# A nanobody against the helices and loops of a PadR regulator

A helical leucine, with acidic residues close by, offers its hydrocarbon side chain at the site considered here. The target is a PadR-family transcriptional regulator from Cyanophyceae, and the binder is a nanobody.

Target sequence: MAQKRKDKPQTEKPVRLSAIDEDILTVLLGREFYGLEILDELNQGRPITLSFGSLYPALNRLEKKGLISWRWGDEVDDSGGARRKYYKVTGLGANTLSGVQQYRSMLAQRSGQGQLAWRLL

Starting nanobody: QVQLQESGGGLVQAGGSLRLSCAASGYSFSAAIVGWYRQAPGKEREFVAAIGLRGFTNYADSVKGRFTISRDNAKNTVYLQMNSLKPEDTAVYYCAALYEDGDRPLLYWGQGTQVTVSS

This is the structural model for those sequences.
């Protein structure tokens, strides 16, 4: 929120979230997952599945924006010493997601087709 | 190092059934997304089915309703139950396992098992 306006939401210079960004933040709300777990969650019921090649650039982008963070997990016994990066949403990430979702809810209510619109979400 | 071994292929008449198995050594399948792919002569390898870390499944449209993928983590094995087989299901079937080390995907393939469906 770089600017203040008297009667408008502070969205004039927003953090832009792509659809995959919103989905990643949603999956990570209240949870820590490593990349493969995130991919697995995102692909449940998704019309077009995501690859690692699509996921990791989005994770890097979200981290650079400060919307997610990560830590090394513990060594896994059956992985030959491999460790994984566990991601979680930051406070900024959660607030950003909440703002976008509230705006979409307002748009849906103003559609003039409220009963039918709710069935598609 | 992960090694995948398929078994259960063979010759079957159209309308018949086969069950393929994929056994892993080196890593636990509980940490992998596992899939089946197939390649018919002169064609590209195509996706058949996958099972995720928590057991959710995805299928190619051409096999949905006829094939079932399942996982037995205690045996470190994934299965593909193939029912109502058709001649167009004839292919070499490959098991694939996707693991992660750090932030790097590690993809392993089995050597394949032949499935032949006769009319």
């Amino acid at each position: 929120m770089a600017q203040k306006r008297k009667d408008k939401p502070q969205t004039e210079k927003p953090v832009r979230l792509s659809a995959i960004d919103e989905d990643i933040l949603t999956v990570l709300l209240g949870r820590e997952f490593y990349g493969l777990e995130i991919l697995d969650e995102l692909n449940q019921g998704r019309p077009i599945t995501l690859s690692f090649g699509s996921l990791y650039p989005a994770l890097n982008r979200l981290e650079k924006k400060g919307l997610i963070s990560w830590r090394w997990g513990d060594e896994v016994d059956d992985s030959g010493g491999a460790r994984r990066k566990y991601y979680k949403v930051t406070g900024l990430g959660a607030n950003t997601l909440s703002g976008v979702q509230q705006y979409r809810s307002m748009l849906a209510q103003r559609s003039g087709q409220g009963q039918l619109a709710w069935r598609l979400l | 190092q992960v090694q995948l071994q398929e078994s259960g292929g063979g010759l079957v008449q159209a309308g018949g059934s086969l069950r393929l198995s994929c056994a892993a050594s080196g890593y636990s399948f509980s940490a992998a997304i596992v899939g089946w792919y197939r390649q018919a002569p002169g064609k590209e390898r195509e996706f058949v089915a996958a099972i995720g870390l928590r057991g959710f499944t995805n299928y190619a449209d051409s096999v949905k309703g006829r094939f079932t993928i399942s996982r037995d983590n205690a045996k470190n094995t994934v299965y593909l139950q193939m029912n109502s087989l058709k001649p167009e299901d004839t292919a070499v079937y490959y098991c694939a396992a996707l693991y992660e080390d750090g932030d790097r995907p590690l993809l392993y393939w089995g050597q394949g098992t032949q499935v032949t469906v006769s009319s």

No experiment stands behind these structures or binding outcomes; all are predictions. Numbering is sequential along each chain and follows no antibody scheme. Each mutant is compared with the parent sequence, the best design up to that point.

At the start, the nanobody surrounds that leucine, target L36, with I33 from CDR1, L53 from CDR2, and L98 and E100 from CDR3. Binder R54 forms salt bridges with target E37 and E41.

## The rim of the site and the approach to target D40

The S28T+F56M+P105V mutant shows far poorer predicted binding. In the parent, binder S28 rests against target D78, F56 against target Q44, and P105 against target F52. The mutant cannot be placed reliably on the target, and with every CDR altered, no single mutation can be blamed.

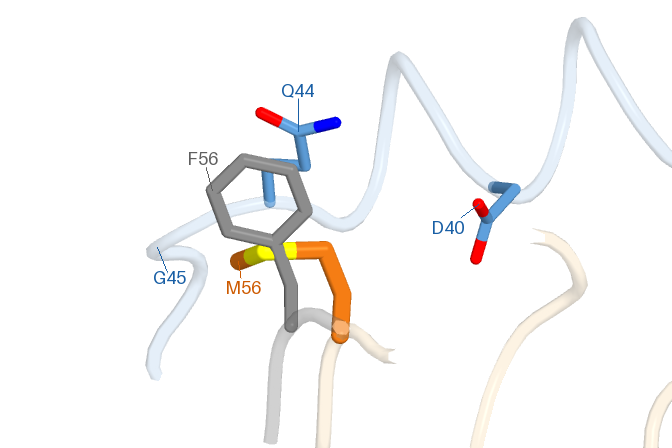
Binder F56M near target D40, Q44 and G45, with the old side chain gray, the new one orange and target residues blue. Dashes in these pictures mark polar contacts in a single prediction; the text follows the consensus of the predictions, so the two can differ.

For D101G, in CDR3, the prediction is that binding improves. The aspartate only grazes target A82 and R83, and the glycine only A82. Elsewhere, binder S28 gains a backbone hydrogen bond with target S79, and binder Y27 and A31 settle against target G81 and G80, although the salt bridge to target E37 and some CDR3 contacts are lost. Glycine's flexibility may let the loops seat differently. This mutant becomes the parent sequence.

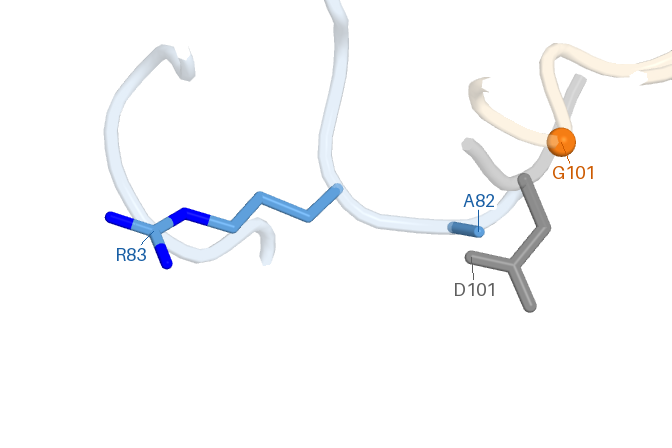
Binder D101G beside target A82 and R83.

The G52A mutant should bind much less tightly than the parent sequence. Binder G52, in CDR2, lies just within reach of target D40, and with alanine no dependable complex emerges. There may be no room for a methyl group, or the loop may need a backbone shape that favors glycine.

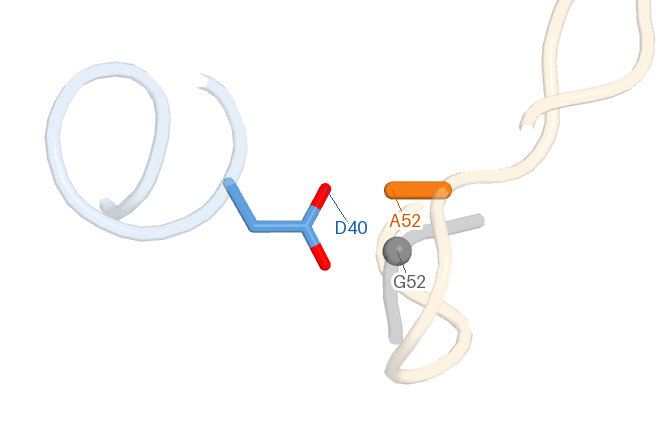
Binder G52A beside target D40.

## CDR3 and the surroundings of target L36

L106Q versus the parent sequence: much weaker predicted binding. Binder L106 lies against target G81, whereas glutamine finds no lasting partner. Binder E100 gains contact with target L36, but the recently acquired CDR1 contacts with target S79 through G81 disappear. The leucine plausibly helps hold that target loop against the nanobody.

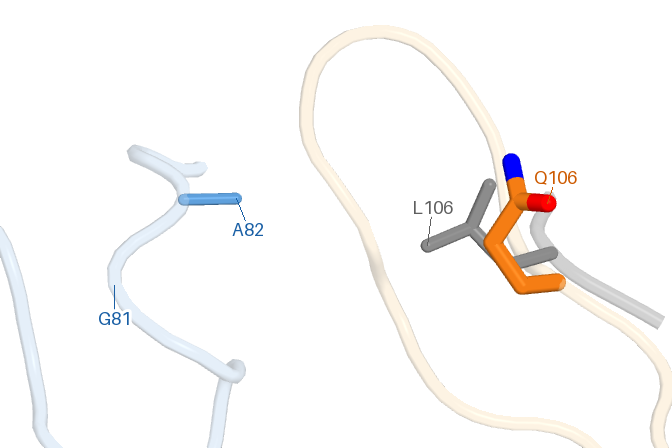
Binder L106Q near target G81 and A82.

With E100H installed, the nanobody is expected to be a far inferior binder. The glutamate lies against target Y34 and R84 and hydrogen bonds to target Y56 and the backbone of target G35, L36 and A82. Histidine leaves the binding mode unresolved. Backbone NH groups at the start of a helix welcome a hydrogen-bond acceptor, and a bulky ring probably cannot present one at the same spot.

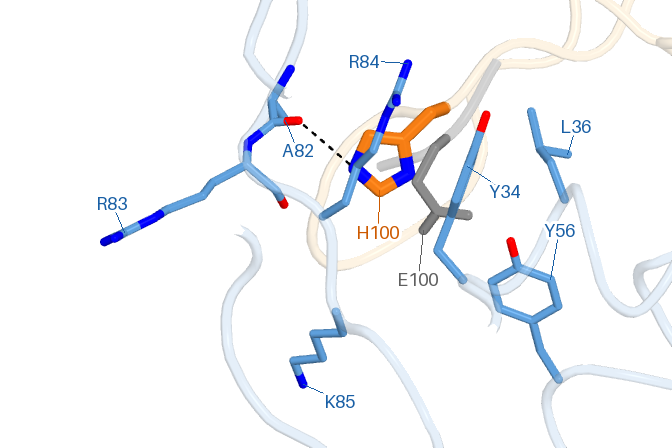
Binder E100H among target Y34, L36, Y56, A82 and R84.

The I33A mutant shows much poorer computed binding. Binder I33 spans target L36, L39 and D40, and trimming it to alanine yields no trustworthy arrangement of the two proteins. A branched hydrocarbon evidently suits this helix face, which a methyl group is probably too short to cover.

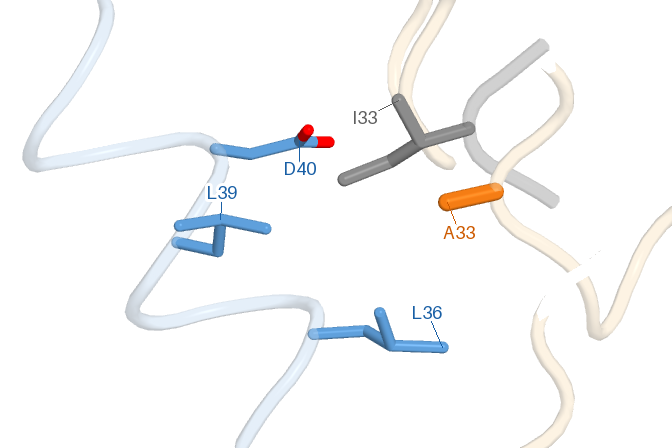
Binder I33A facing target L36, L39 and D40.

For Y99D, predicted binding worsens sharply. The binder's tyrosine lies against target G80 and G81, where the absence of side chains lets a ring approach the backbone. The aspartate mutant has no convincing placement, perhaps because it removes that broad surface and brings negative charge to an already acidic site.

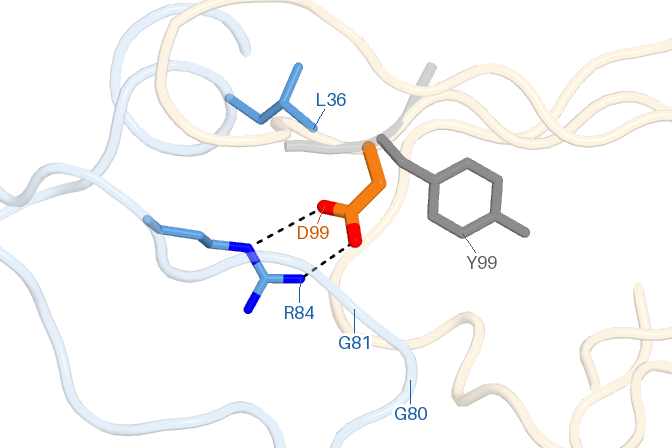
Binder Y99D near target L36, G80, G81 and R84.

The G102L mutant should bind far less tightly than the parent sequence. Binder G102 skims target Y56, W72, R83, K85 and Y87. Leucine makes firmer contact with target W72 and A82, but binder S28, A31 and Y99 lose interactions with target S79 through G81. The added bulk seems to disturb the fit of its neighbors.

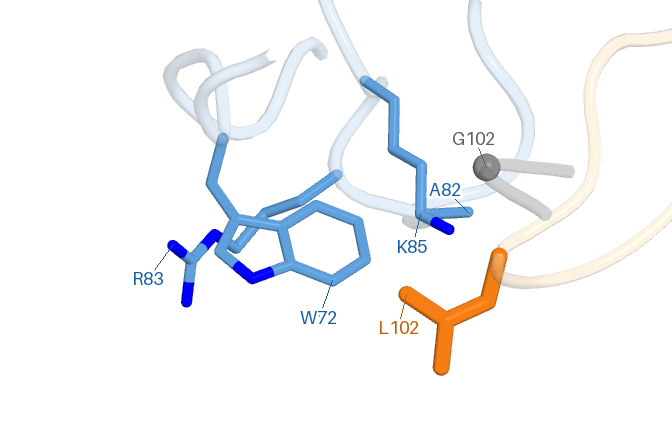
Binder G102L near target W72, A82, R83 and K85.

## CDR2 and the target segment from N43 to T49

Y27F+F56Y+N58H versus the parent sequence: stronger predicted binding. Binder Y56 keeps the ring contacts with target Q44 and G45 and adds a hydrogen bond to the G45 backbone. Binder H58 touches target T49, as asparagine does, and also reaches target N43. Binder F27 gives up the tyrosine's contacts with target G80 and G81, and other CDR1 contacts fade, while binder Y99 and E100 gain hydrogen bonds to target R84. This comparison cannot divide the credit, and all three mutations pass into the parent sequence.

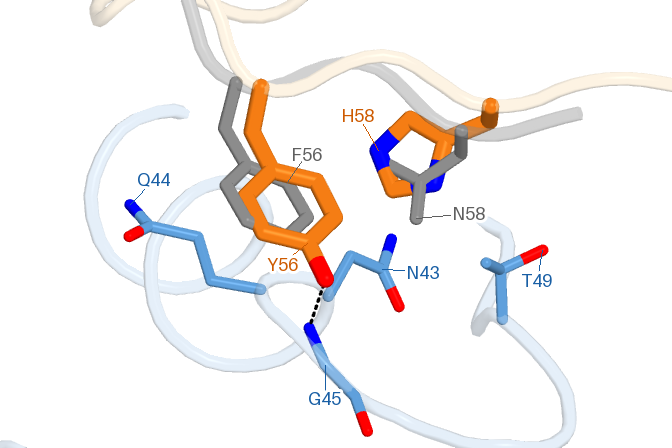
Binder F56Y+N58H along target N43, Q44, G45 and T49.

With Y56S installed, the nanobody is predicted to be an inferior binder. Serine hydrogen bonds to target Q44, but forfeits the tyrosine's packing and its bond to the target G45 backbone. A small polar group apparently cannot replace a ring that both covers the loop and carries a hydroxyl farther out.

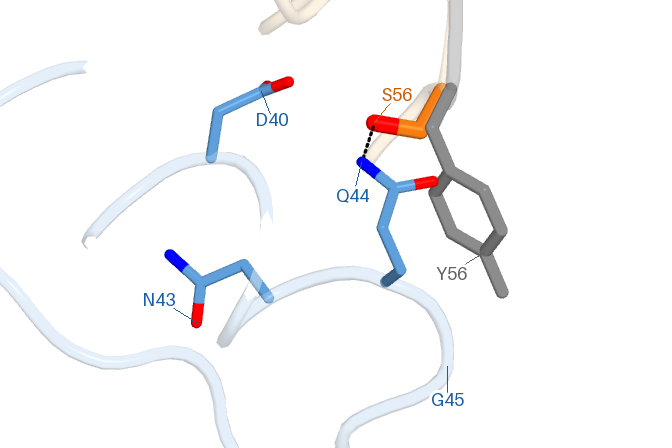
Binder Y56S near target N43, Q44 and G45.

The H58N reversion shows poorer modelled binding. Asparagine hydrogen bonds to target T49 in place of histidine's packing against N43 and T49, and the neighboring binder Y56 loses its hold on target G45. This isolates a contribution from H58, whose ring may help position the rest of CDR2.

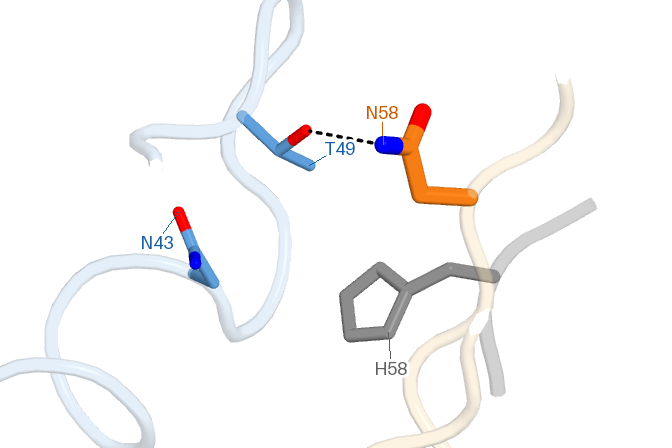
Binder H58N beside target N43 and T49.

## The central helices and their flanking loops

For P105I, in CDR3, computed binding worsens. Isoleucine retains proline's contact with target F52 and adds target Y56, but binder D103 loses a backbone hydrogen bond with target R83. Proline's restraint on the loop may be worth more than extra hydrophobic surface.

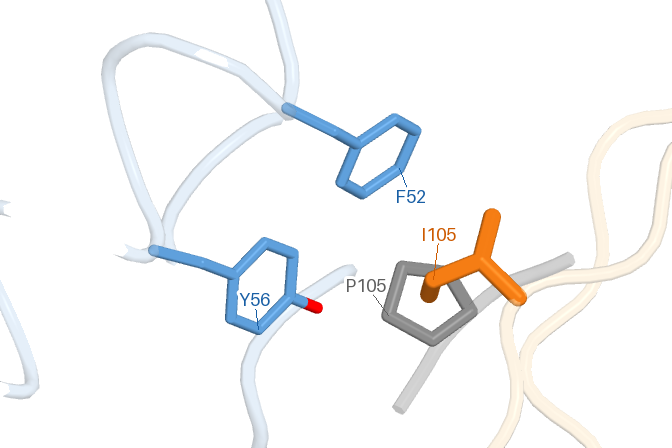
Binder P105I beside target F52 and Y56.

The E100Q mutant should bind more tightly than the parent sequence. Both residues lie against target Y34 and L36, hydrogen bond to the L36 backbone, and use their own backbone to bond with target R84. Binder H58 loses contact with target T49, so the contacts do not explain the gain. Possibly a neutral amide is easier to bury near an acidic helix. E100Q is carried forward.

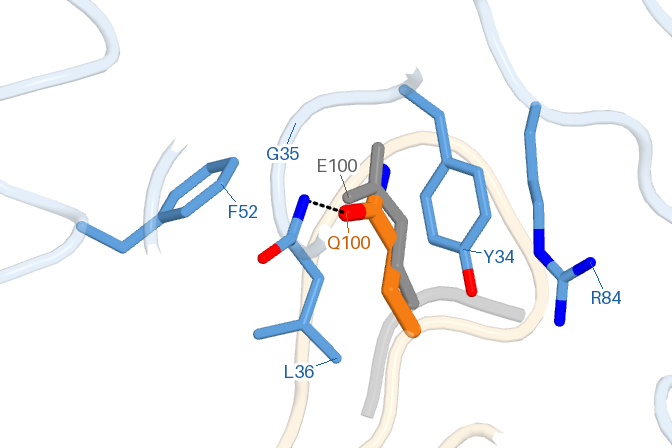
Binder E100Q among target Y34, G35, L36, F52 and R84.

H58Y versus the parent sequence: about equivalent in predicted binding. Histidine now rests only on target N43, while tyrosine also bonds to that residue's backbone and reaches target T49. Either ring seems adequate, and the extra contacts bring no clear benefit. The parent keeps H58.

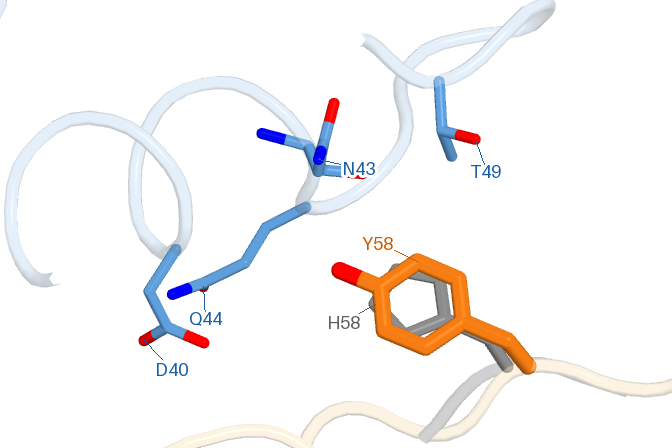
Binder H58Y near target D40, N43, Q44 and T49.

With F27R installed in CDR1, the nanobody is expected to be a far inferior binder. Phenylalanine merely brushes target D78. Arginine bonds to the D78 backbone and lies against target S79, but it also approaches target R84, which loses its hydrogen bond with binder Y99. Repulsion between the arginines may outweigh the contacts gained here and elsewhere.

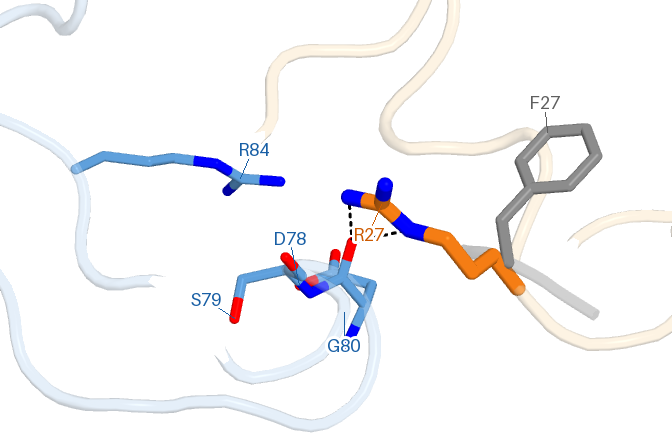
Binder F27R near target D78, S79, G80 and R84.

The F27R+A31L+D103M mutant shows much poorer predicted binding. Binder R27 again meets target S79, and L31, like alanine, makes only glancing contacts. Binder M103 lies against target W72 and K85, where aspartate just skirts target Y56 and R83. The bond from binder Y99 to target R84 is again lost. F27R could account for the decline, so the other mutations cannot be judged separately.

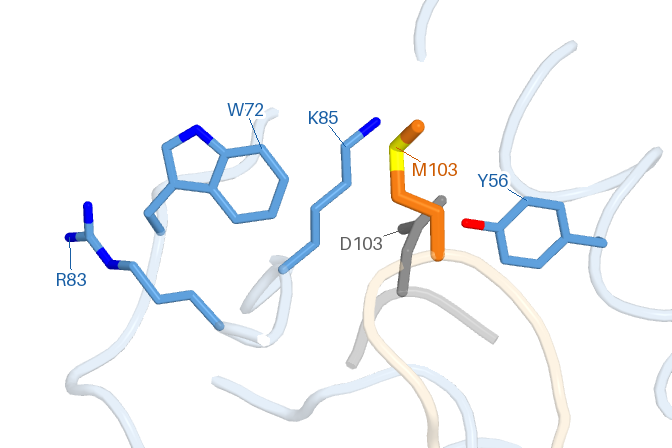
Binder D103M near target Y56, W72, R83 and K85.

For V34Y+Y56H+Q100E, modelled binding worsens greatly. Neither valine nor tyrosine at binder position 34 holds a persistent target contact. Binder H56 touches and hydrogen bonds to target Q44 but lets go of G45. Binder E100 adds bonds to target G35 and Y56, yet reverses a favorable mutation. The contacts alone do not explain so large a loss, and its source remains unassigned.

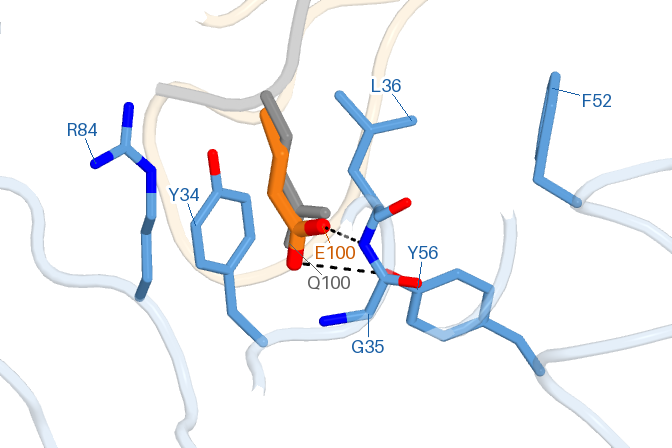
Binder Q100E among target Y34, G35, L36, Y56 and R84.

## The interface as a whole

The best design carries Y27F+F56Y+N58H+E100Q+D101G. Its interface is modelled with confidence, and it is predicted to bind far better than the starting nanobody.

Final sequence: QVQLQESGGGLVQAGGSLRLSCAASGFSFSAAIVGWYRQAPGKEREFVAAIGLRGYTHYADSVKGRFTISRDNAKNTVYLQMNSLKPEDTAVYYCAALYQGGDRPLLYWGQGTQVTVSS

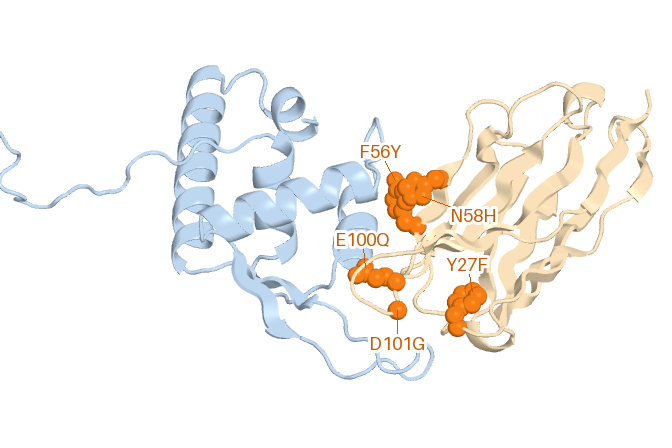
The final complex, with the target pale blue, the binder pale orange and side chains that differ from the start as orange spheres.

The predictions favor hydrophobic cover for the target helix around L36 and D40, supplied by binder I33, L53 and L98, with binder R54 pairing with target E41. Of these, only I33 is probed by mutation. At binder position 100, they favor a slender hydrogen-bond acceptor that reaches the target L36 backbone, with glutamine ahead of glutamate and histidine far behind.

Around this center, the predictions favor rings: binder Y99 toward target R84, binder Y56 against target Q44 and G45, and histidine or tyrosine at binder position 58 beside target N43. The binder's loops fare best with glycine at 52, 101 and 102, proline at 105 and leucine at 106.

The changes to avoid in the binder are added bulk at 52 or 102, small side chains at 33 or 56, aspartate at 99, and positive charge at 27, near target R84. A new contact is a poor guide by itself, since several mutants gain one, lose others nearby and are predicted to bind more weakly.